The target is Cyclic nucleotide-binding protein, from Spirochaetia; the sequence may be one domain of it.

Target sequence: MALPFWESMRLGNRDPEQQELEVLKQIPVFDKLPHRALKMVRSLCHVRHFKEGEHIFRTNEPGVGMYIIMEGSVEIYRFHGDTDQEDSMANFYDGDFFGELALLDDLPRTASARAQSYCRMLGFFRPDLLSLMNRNPRIASIILLNIARITGKRLIRTNERLEETLLEAGKELV

Starting design, a 70-residue minibinder and the first incumbent: DDDDDDDDDEYYAELAMDLLRLVRKLLRGNFSPETLKLFRSAISAYDDVFDDDDELAQEVYDIFREALSQ

Predicted starting complex, target first:
Amino acid sequence: MALPFWESMRLGNRDPEQQELEVLKQIPVFDKLPHRALKMVRSLCHVRHFKEGEHIFRTNEPGVGMYIIMEGSVEIYRFHGDTDQEDSMANFYDGDFFGELALLDDLPRTASARAQSYCRMLGFFRPDLLSLMNRNPRIASIILLNIARITGKRLIRTNERLEETLLEAGKELV
Amino acid sequence: DDDDDDDDDEYYAELAMDLLRLVRKLLRGNFSPETLKLFRSAISAYDDVFDDDDELAQEVYDIFREALSQ
Repeated sequence: MALPFWESMRLGNRDPEQQELEVLKQIPVFDKLPHRALKMVRSLCHVRHFKEGEHIFRTNEPGVGMYIIMEGSVEIYRFHGDTDQEDSMANFYDGDFFGELALLDDLPRTASARAQSYCRMLGFFRPDLLSLMNRNPRIASIILLNIARITGKRLIRTNERLEETLLEAGKELV
Repeated sequence: DDDDDDDDDEYYAELAMDLLRLVRKLLRGNFSPETLKLFRSAISAYDDVFDDDDELAQEVYDIFREALSQ
């Protein structure tokens, strides 16, 4: 039995678009975007469905963009050397995102993404970002600054871990 | 006299493209002090469309300045 339109509006969180906009609002890539900008981003997104065990992408495929999980779970894995053994790298769930660096260029994927359950996702791809840059470059610039912030923080943390490793090695040599 | 919206749109389109190129350089580790100076110059004329635009741009600049100093 389908609910009348006005009852769907009363239920609030049952509106698929409203749920999706709330997820997008929490994504660091879209931080500081006003509501109308989130609606514009959503209009450029592509709905994707994956069955349990289906791959979202495989290692060495060209990167095309990012995925945002509305519902479901995804495993990121790599093969252990030249073996058939899979090394699990990460697990993502409702509201998580992955693959955002592929918004910037088409470098090959360094890992595989596989659905661990039925998944419903939003895809936001490099052509969508380029379209946004033409239609509203101010909004696109905020997204690019957010990606820069995420990347810069990762670089600082990587440098800190490298310094810790070198300090430990230096203690062994002294 | 007349401030043309087309001029502003062209400026922000160029800014977005320059940001894309600069962020690609950051990801590849090709960010130099000269590039960082150009990055600051590109964002210093950024219009405040949202309350936090200047804060985000300054935060990003500070993060990459710190990363270069390591």

The structures here are computed models, so every effect on binding described below is a prediction and not a measurement.

What happens when two substitutions in the binder's first helix, tyrosine 11 to arginine and leucine 20 to phenylalanine, are made together? Tyr11 has no steady contact with the target, while Leu20 packs against the target's Leu104, Met133 and Leu144. The pair is predicted to be advantageous, and this mutant becomes the incumbent. Phe20 keeps all three contacts and adds the target's Leu129 and Leu130, probably because a larger aromatic side chain fills more of this greasy surface. Arg11 still touches nothing steadily, and its share is unknown because the two were not separated. Nearby, Arg24 loses its hydrogen bond to the backbone of the target's Leu104.

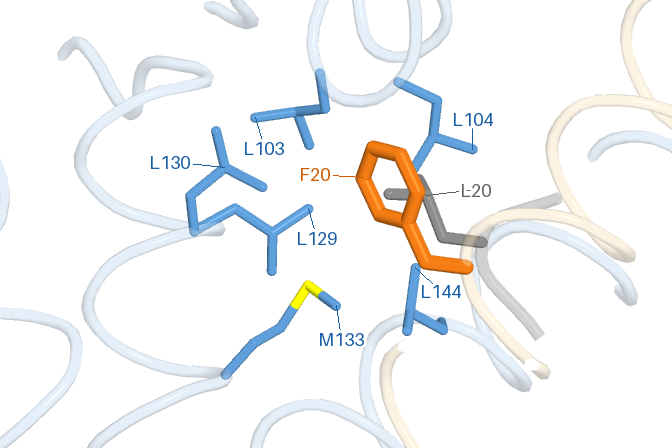
Close-up of leucine 20 to phenylalanine, with the old side chain gray, the new one orange and the target's Leu103, Leu104, Leu129, Leu130, Met133 and Leu144 blue. Each close-up shows one of several predicted models, with close polar atoms joined by dashes; the text follows the consensus of the predictions, so the two can differ.

In the loop before the third helix, Phe50 lies against the target's Arg138. How does phenylalanine 50 to histidine fare? It is predicted to be damaging, so the incumbent stays. His50 makes no steady contact, perhaps because a smaller, more polar ring is a poorer partner here. Ala16 also loses the target's Pro137, and Val60 loses Ala148.

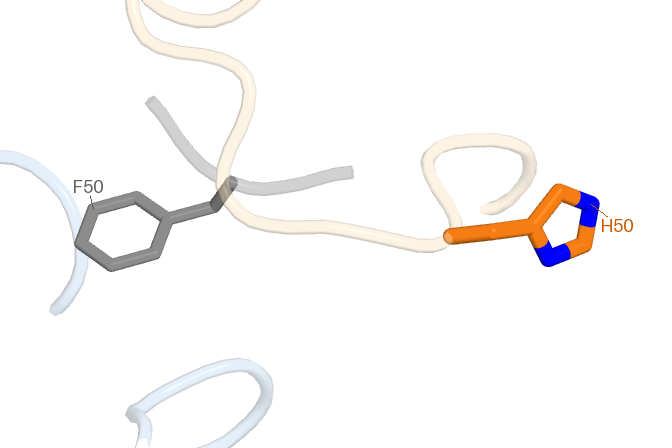
Close-up of phenylalanine 50 to histidine, with the old binder laid onto the new pose and no target residue close enough to be drawn.

Ala16, midway along the first helix, packs on the target's Pro137. Can alanine 16 to glycine do without that methyl group? The substitution is predicted to be tolerated, with no real change, and the incumbent is kept. Gly16 only grazes the target's Met133, Ser141 and Leu144, which suggests that so small a side chain contributes little.

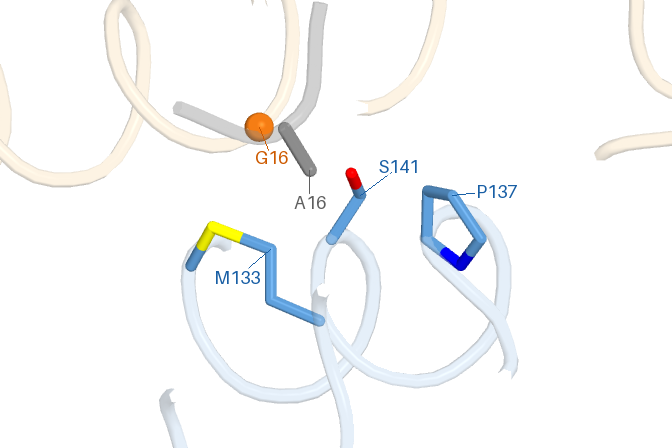
Close-up of alanine 16 to glycine, with the target's Met133, Pro137 and Ser141.

Next, alanine 13 to methionine in the first helix is paired with isoleucine 63 to glutamate in the third. Ala13 lightly meets the target's Met133 and Pro137; Ile63 packs on Arg149, Gly152 and Lys153. Might an acid beside two basic target residues help? The mutant is predicted to be severely damaging, and the incumbent remains. The model settles on no dependable placement for this binder, so new contacts cannot be read. Losing the greasy Ile63 may matter, but neither substitution can be blamed alone.

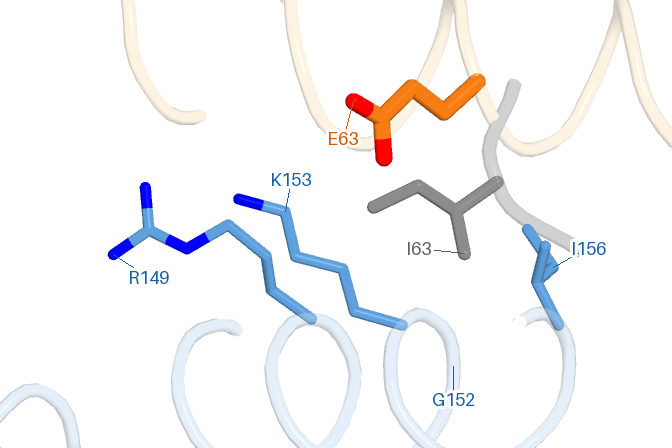
Close-up of isoleucine 63 to glutamate, with the variant laid onto the earlier design's pose and the target's Arg149, Gly152, Lys153 and Ile156.

Arg24, on the first helix, packs along the target's Leu104. Does arginine 24 to leucine give up anything important? Apparently not: it is predicted to be tolerated, though it does not displace the incumbent. Leu24 still covers Leu104 and also touches the target's Asp105, while the binder's Arg28 gains a salt bridge with the target's Asp106. A greasy side chain plausibly suits Leu104 as well as arginine's long chain does.

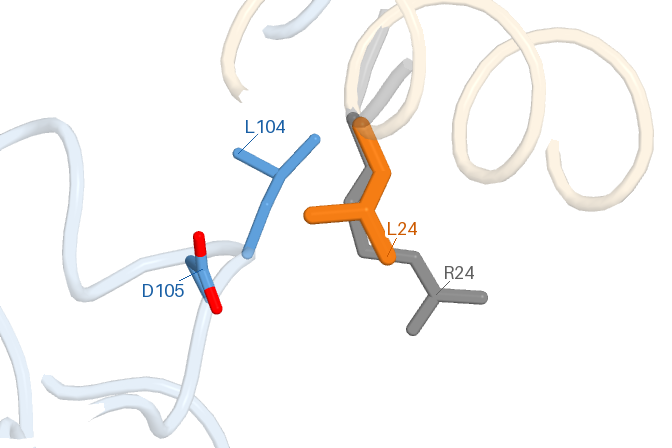
Close-up of arginine 24 to leucine, with the target's Leu104 and Asp105.

Val49 ends the second helix without steadily touching the target. Can valine 49 to leucine matter from there? It is predicted to be advantageous, and the mutant is the new incumbent. Leu49 makes no steady contact either. The one gain is Asp54, in the neighboring loop, meeting the target's Lys32; the contacts do not clearly explain the benefit.

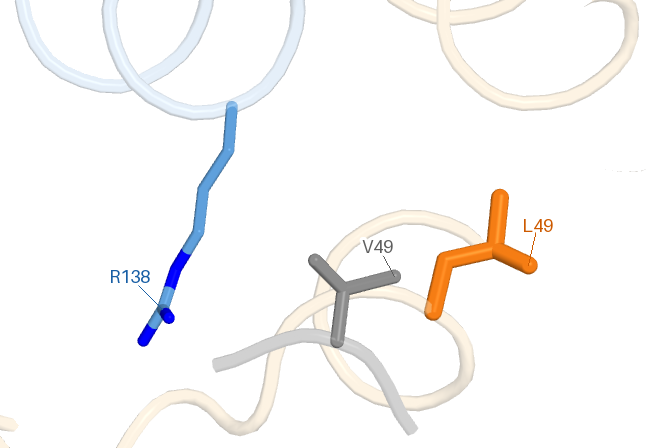
Close-up of valine 49 to leucine, with the target's Arg138.

Tyr46, in the second helix, rests on the target's Ser141, Ile142 and Leu145. What does tyrosine 46 to histidine do? The prediction is damaging, and the incumbent is unchanged. His46 holds none of the three contacts, and Phe50 and Asp54 lose theirs with Arg138 and Lys32, although Phe39 gains Leu145 and Asp53 gains Ile142. A smaller, more polar ring probably covers this patch less well.

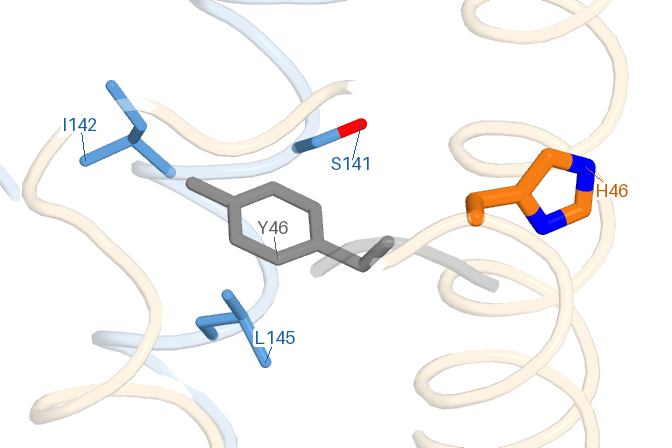
Close-up of tyrosine 46 to histidine, with the target's Ser141, Ile142 and Leu145.

Now alanine 16 to arginine is combined with phenylalanine 50 to valine. Ala16 packs on the target's Met133 and Pro137, Phe50 on Arg138. Does a long, charged side chain at 16 make up for a smaller one at 50? This mutant is predicted to be severely damaging, so the incumbent holds. Arg16 keeps both contacts and adds a hydrogen bond to the backbone of Met133, but Val50 only skims Arg138. Tyr12 loses Pro137 and Met17 loses Met133, perhaps because the bulk at 16 disturbs its neighbors. The two effects are not separated.

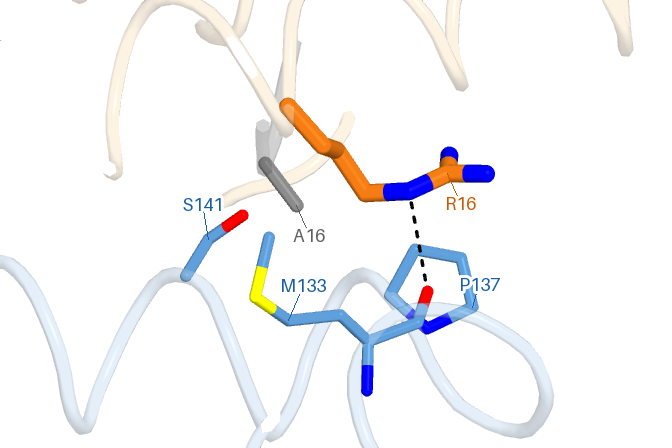
Close-up of alanine 16 to arginine, with the target's Met133, Pro137 and Ser141.

Met17 of the first helix packs on the target's Met133, and Asp54 of the loop on Lys32. Do methionine 17 to glutamine and aspartate 54 to serine, made together, weaken the design? They are predicted to be tolerated, and the incumbent stays. Gln17 still reaches Met133, probably because its length is similar; Ser54 makes no steady contact.

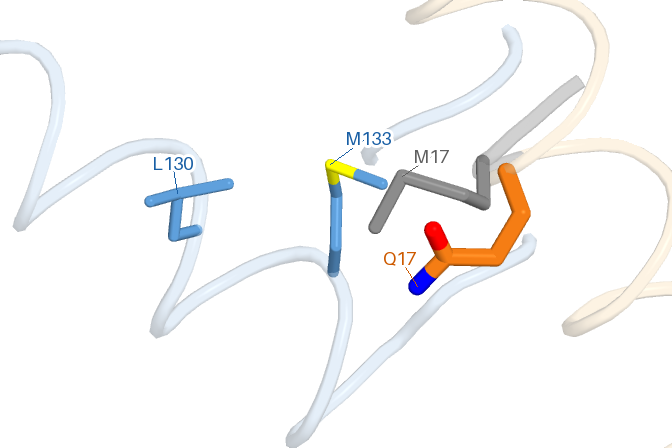
Close-up of methionine 17 to glutamine, with the target's Leu130 and Met133.

What of isoleucine 43 to glutamate in the second helix with phenylalanine 64 to methionine in the third? Ile43 just reaches the target's Leu145, whereas Phe64 packs on Ala148, Thr151 and Gly152. Together they are predicted to be damaging, leaving the incumbent in place. Glu43 has no steady contact, and Met64 only brushes Ala148 and Gly152. Losing the aromatic ring is a plausible cause, but so is the new charge at 43.

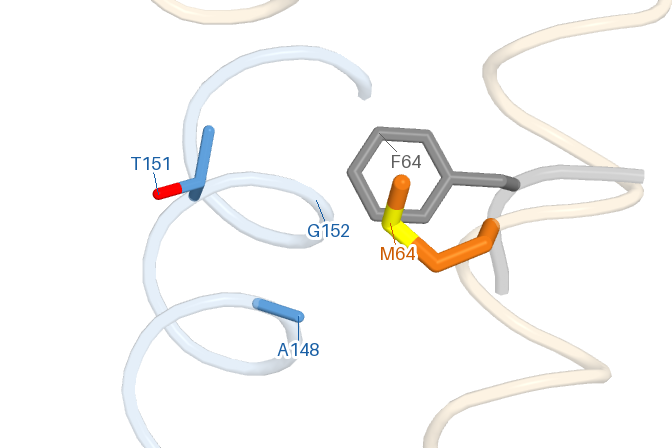
Close-up of phenylalanine 64 to methionine, with the target's Ala148, Thr151 and Gly152.

Asp54 meets the target's basic Lys32. Taken alone, is aspartate 54 to serine costly? It is predicted to be tolerated, and the incumbent is retained. Ser54 makes no steady contact, so the opposite charges seem to add little here.

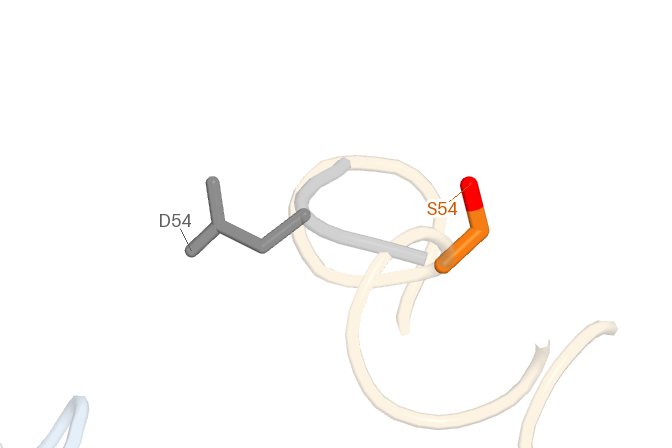
Close-up of aspartate 54 to serine, with the old binder laid onto the new pose and no target residue close enough to be drawn.

Could an aromatic ring succeed at position 16? Alanine 16 to phenylalanine, where Ala16 touches the target's Met133 and Pro137, is joined by leucine 56 to valine in the third helix, where Leu56 touches Lys32, Leu145 and Arg149. The combination is predicted to be severely damaging; the incumbent survives. Yet Phe16 reaches Leu129, Leu130, Met133, Ala140 and Leu144, and Val56 keeps every contact of Leu56. Meanwhile Phe20 loses Leu129, Met17 loses Met133 and Leu19 loses Ser141, so the large ring may be crowding its neighbors. The valine's part remains unknown.

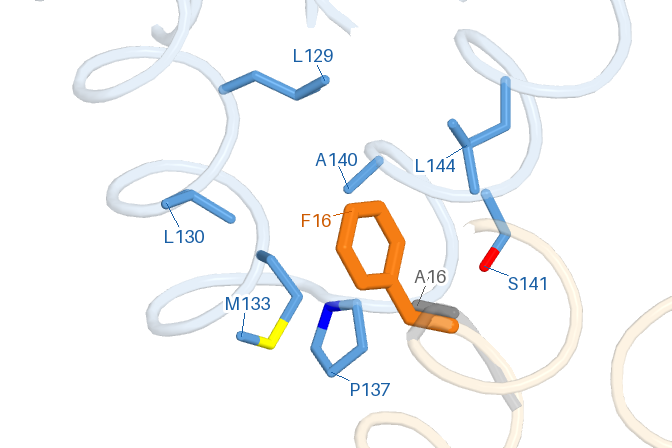
Close-up of alanine 16 to phenylalanine, with the target's Leu129, Leu130, Met133, Pro137, Ala140, Ser141 and Leu144.

Ser41, in the second helix, has no steady target contact. Does serine 41 to arginine change anything? It is predicted to be advantageous, and this mutant becomes the incumbent. Arg41 touches nothing steadily, and Asp54 even loses Lys32, so the contacts leave the gain unexplained.

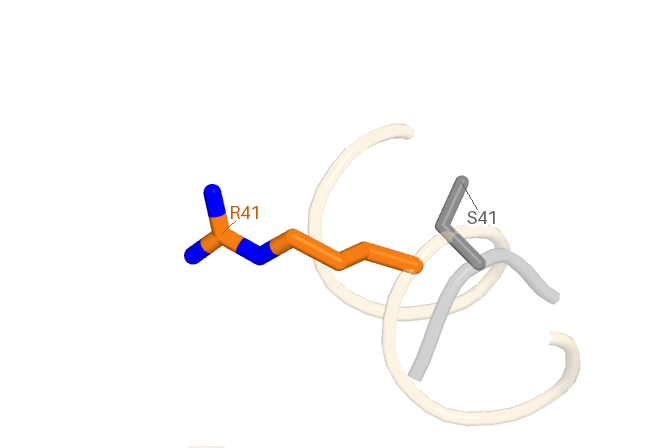
Close-up of serine 41 to arginine, with no target residue close enough to be drawn.

Val60, in the third helix, packs on the target's Leu145, Ala148 and Arg149. Is there room for valine 60 to isoleucine? The substitution is predicted to be severely damaging, and the incumbent stands. Ile60 keeps Leu145 and Arg149 but loses Ala148; Phe64 loses Thr151 and Glu66 loses Ile156. Even slight extra bulk may be too much in this spot, despite new contacts from Ala16 and Ile63.

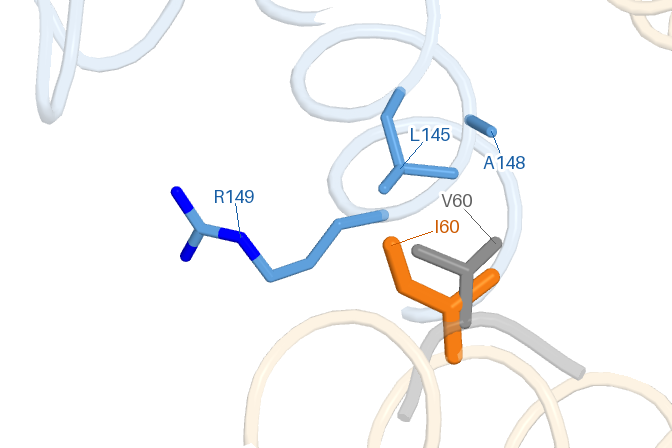
Close-up of valine 60 to isoleucine, with the target's Leu145, Ala148 and Arg149.

Met17 packs on the target's Met133. How much is lost with methionine 17 to alanine? Little, it seems: the change is predicted to be tolerated, without replacing the incumbent. Ala17 barely reaches Met133, which suggests that this contact is dispensable.

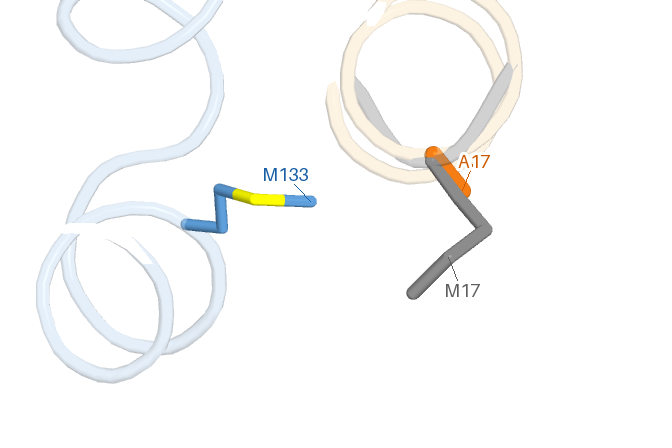
Close-up of methionine 17 to alanine, with the target's Met133.

Finally, Ala57 of the third helix touches the target's Leu145. Does alanine 57 to isoleucine strengthen that contact? No; it is predicted to be damaging, and the incumbent is kept. Ile57 has no steady contact. Leu27 loses Leu104, Phe64 loses Thr151, and the backbone of Ala67 loses its hydrogen bond to Asn159, while Glu66 comes near the target's like-charged Glu160. The added bulk probably shifts the fit, and a new salt bridge from Glu59 to Lys153 does not compensate.

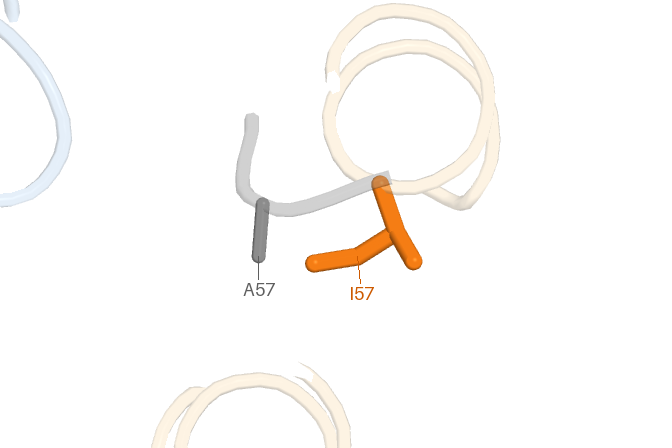
Close-up of alanine 57 to isoleucine, with the old binder laid onto the new pose and no target residue close enough to be drawn.

The overall best is therefore the serine 41 to arginine mutant, which also carries Arg11, Phe20 and Leu49. It is predicted to be strongly advantageous over the starting design.

Final design: DDDDDDDDDERYAELAMDLFRLVRKLLRGNFSPETLKLFRRAISAYDDLFDDDDELAQEVYDIFREALSQ

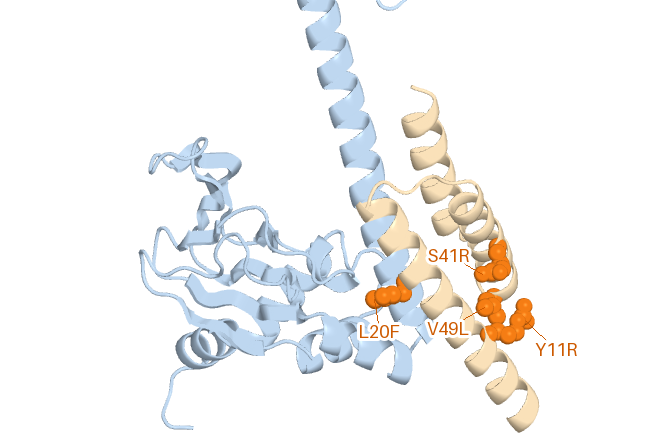
The whole final complex, with the target pale blue, the binder pale orange and the side chains that differ from the start as orange spheres.

What does this target want from a binder? The predictions favor a greasy first helix, with Leu19, Phe20, Val23 and Leu27 covering the target's Leu104, Met133, Leu144 and their neighbors. Phe20 looks well suited, though it was tried only alongside Arg11. Position 16 is best kept small: glycine is tolerated, while arginine and phenylalanine both fail, each beside a second substitution. Positions 17, 24 and 54 are forgiving.

Aromatic side chains are favored at 46 and 50, where histidine is damaging. On the third helix, Val60 and Ala57 should not be enlarged to isoleucine, and Ile63 and Phe64 are best left greasy, though their replacements were tested only in pairs. Charge belongs at the edges, where Arg24 and Arg28 pair with the target's Asp105 and Glu59 with Arg149, although Arg24 is replaceable. Lastly, positions 41 and 49 show that residues without steady contact can still matter, for reasons these models do not reveal.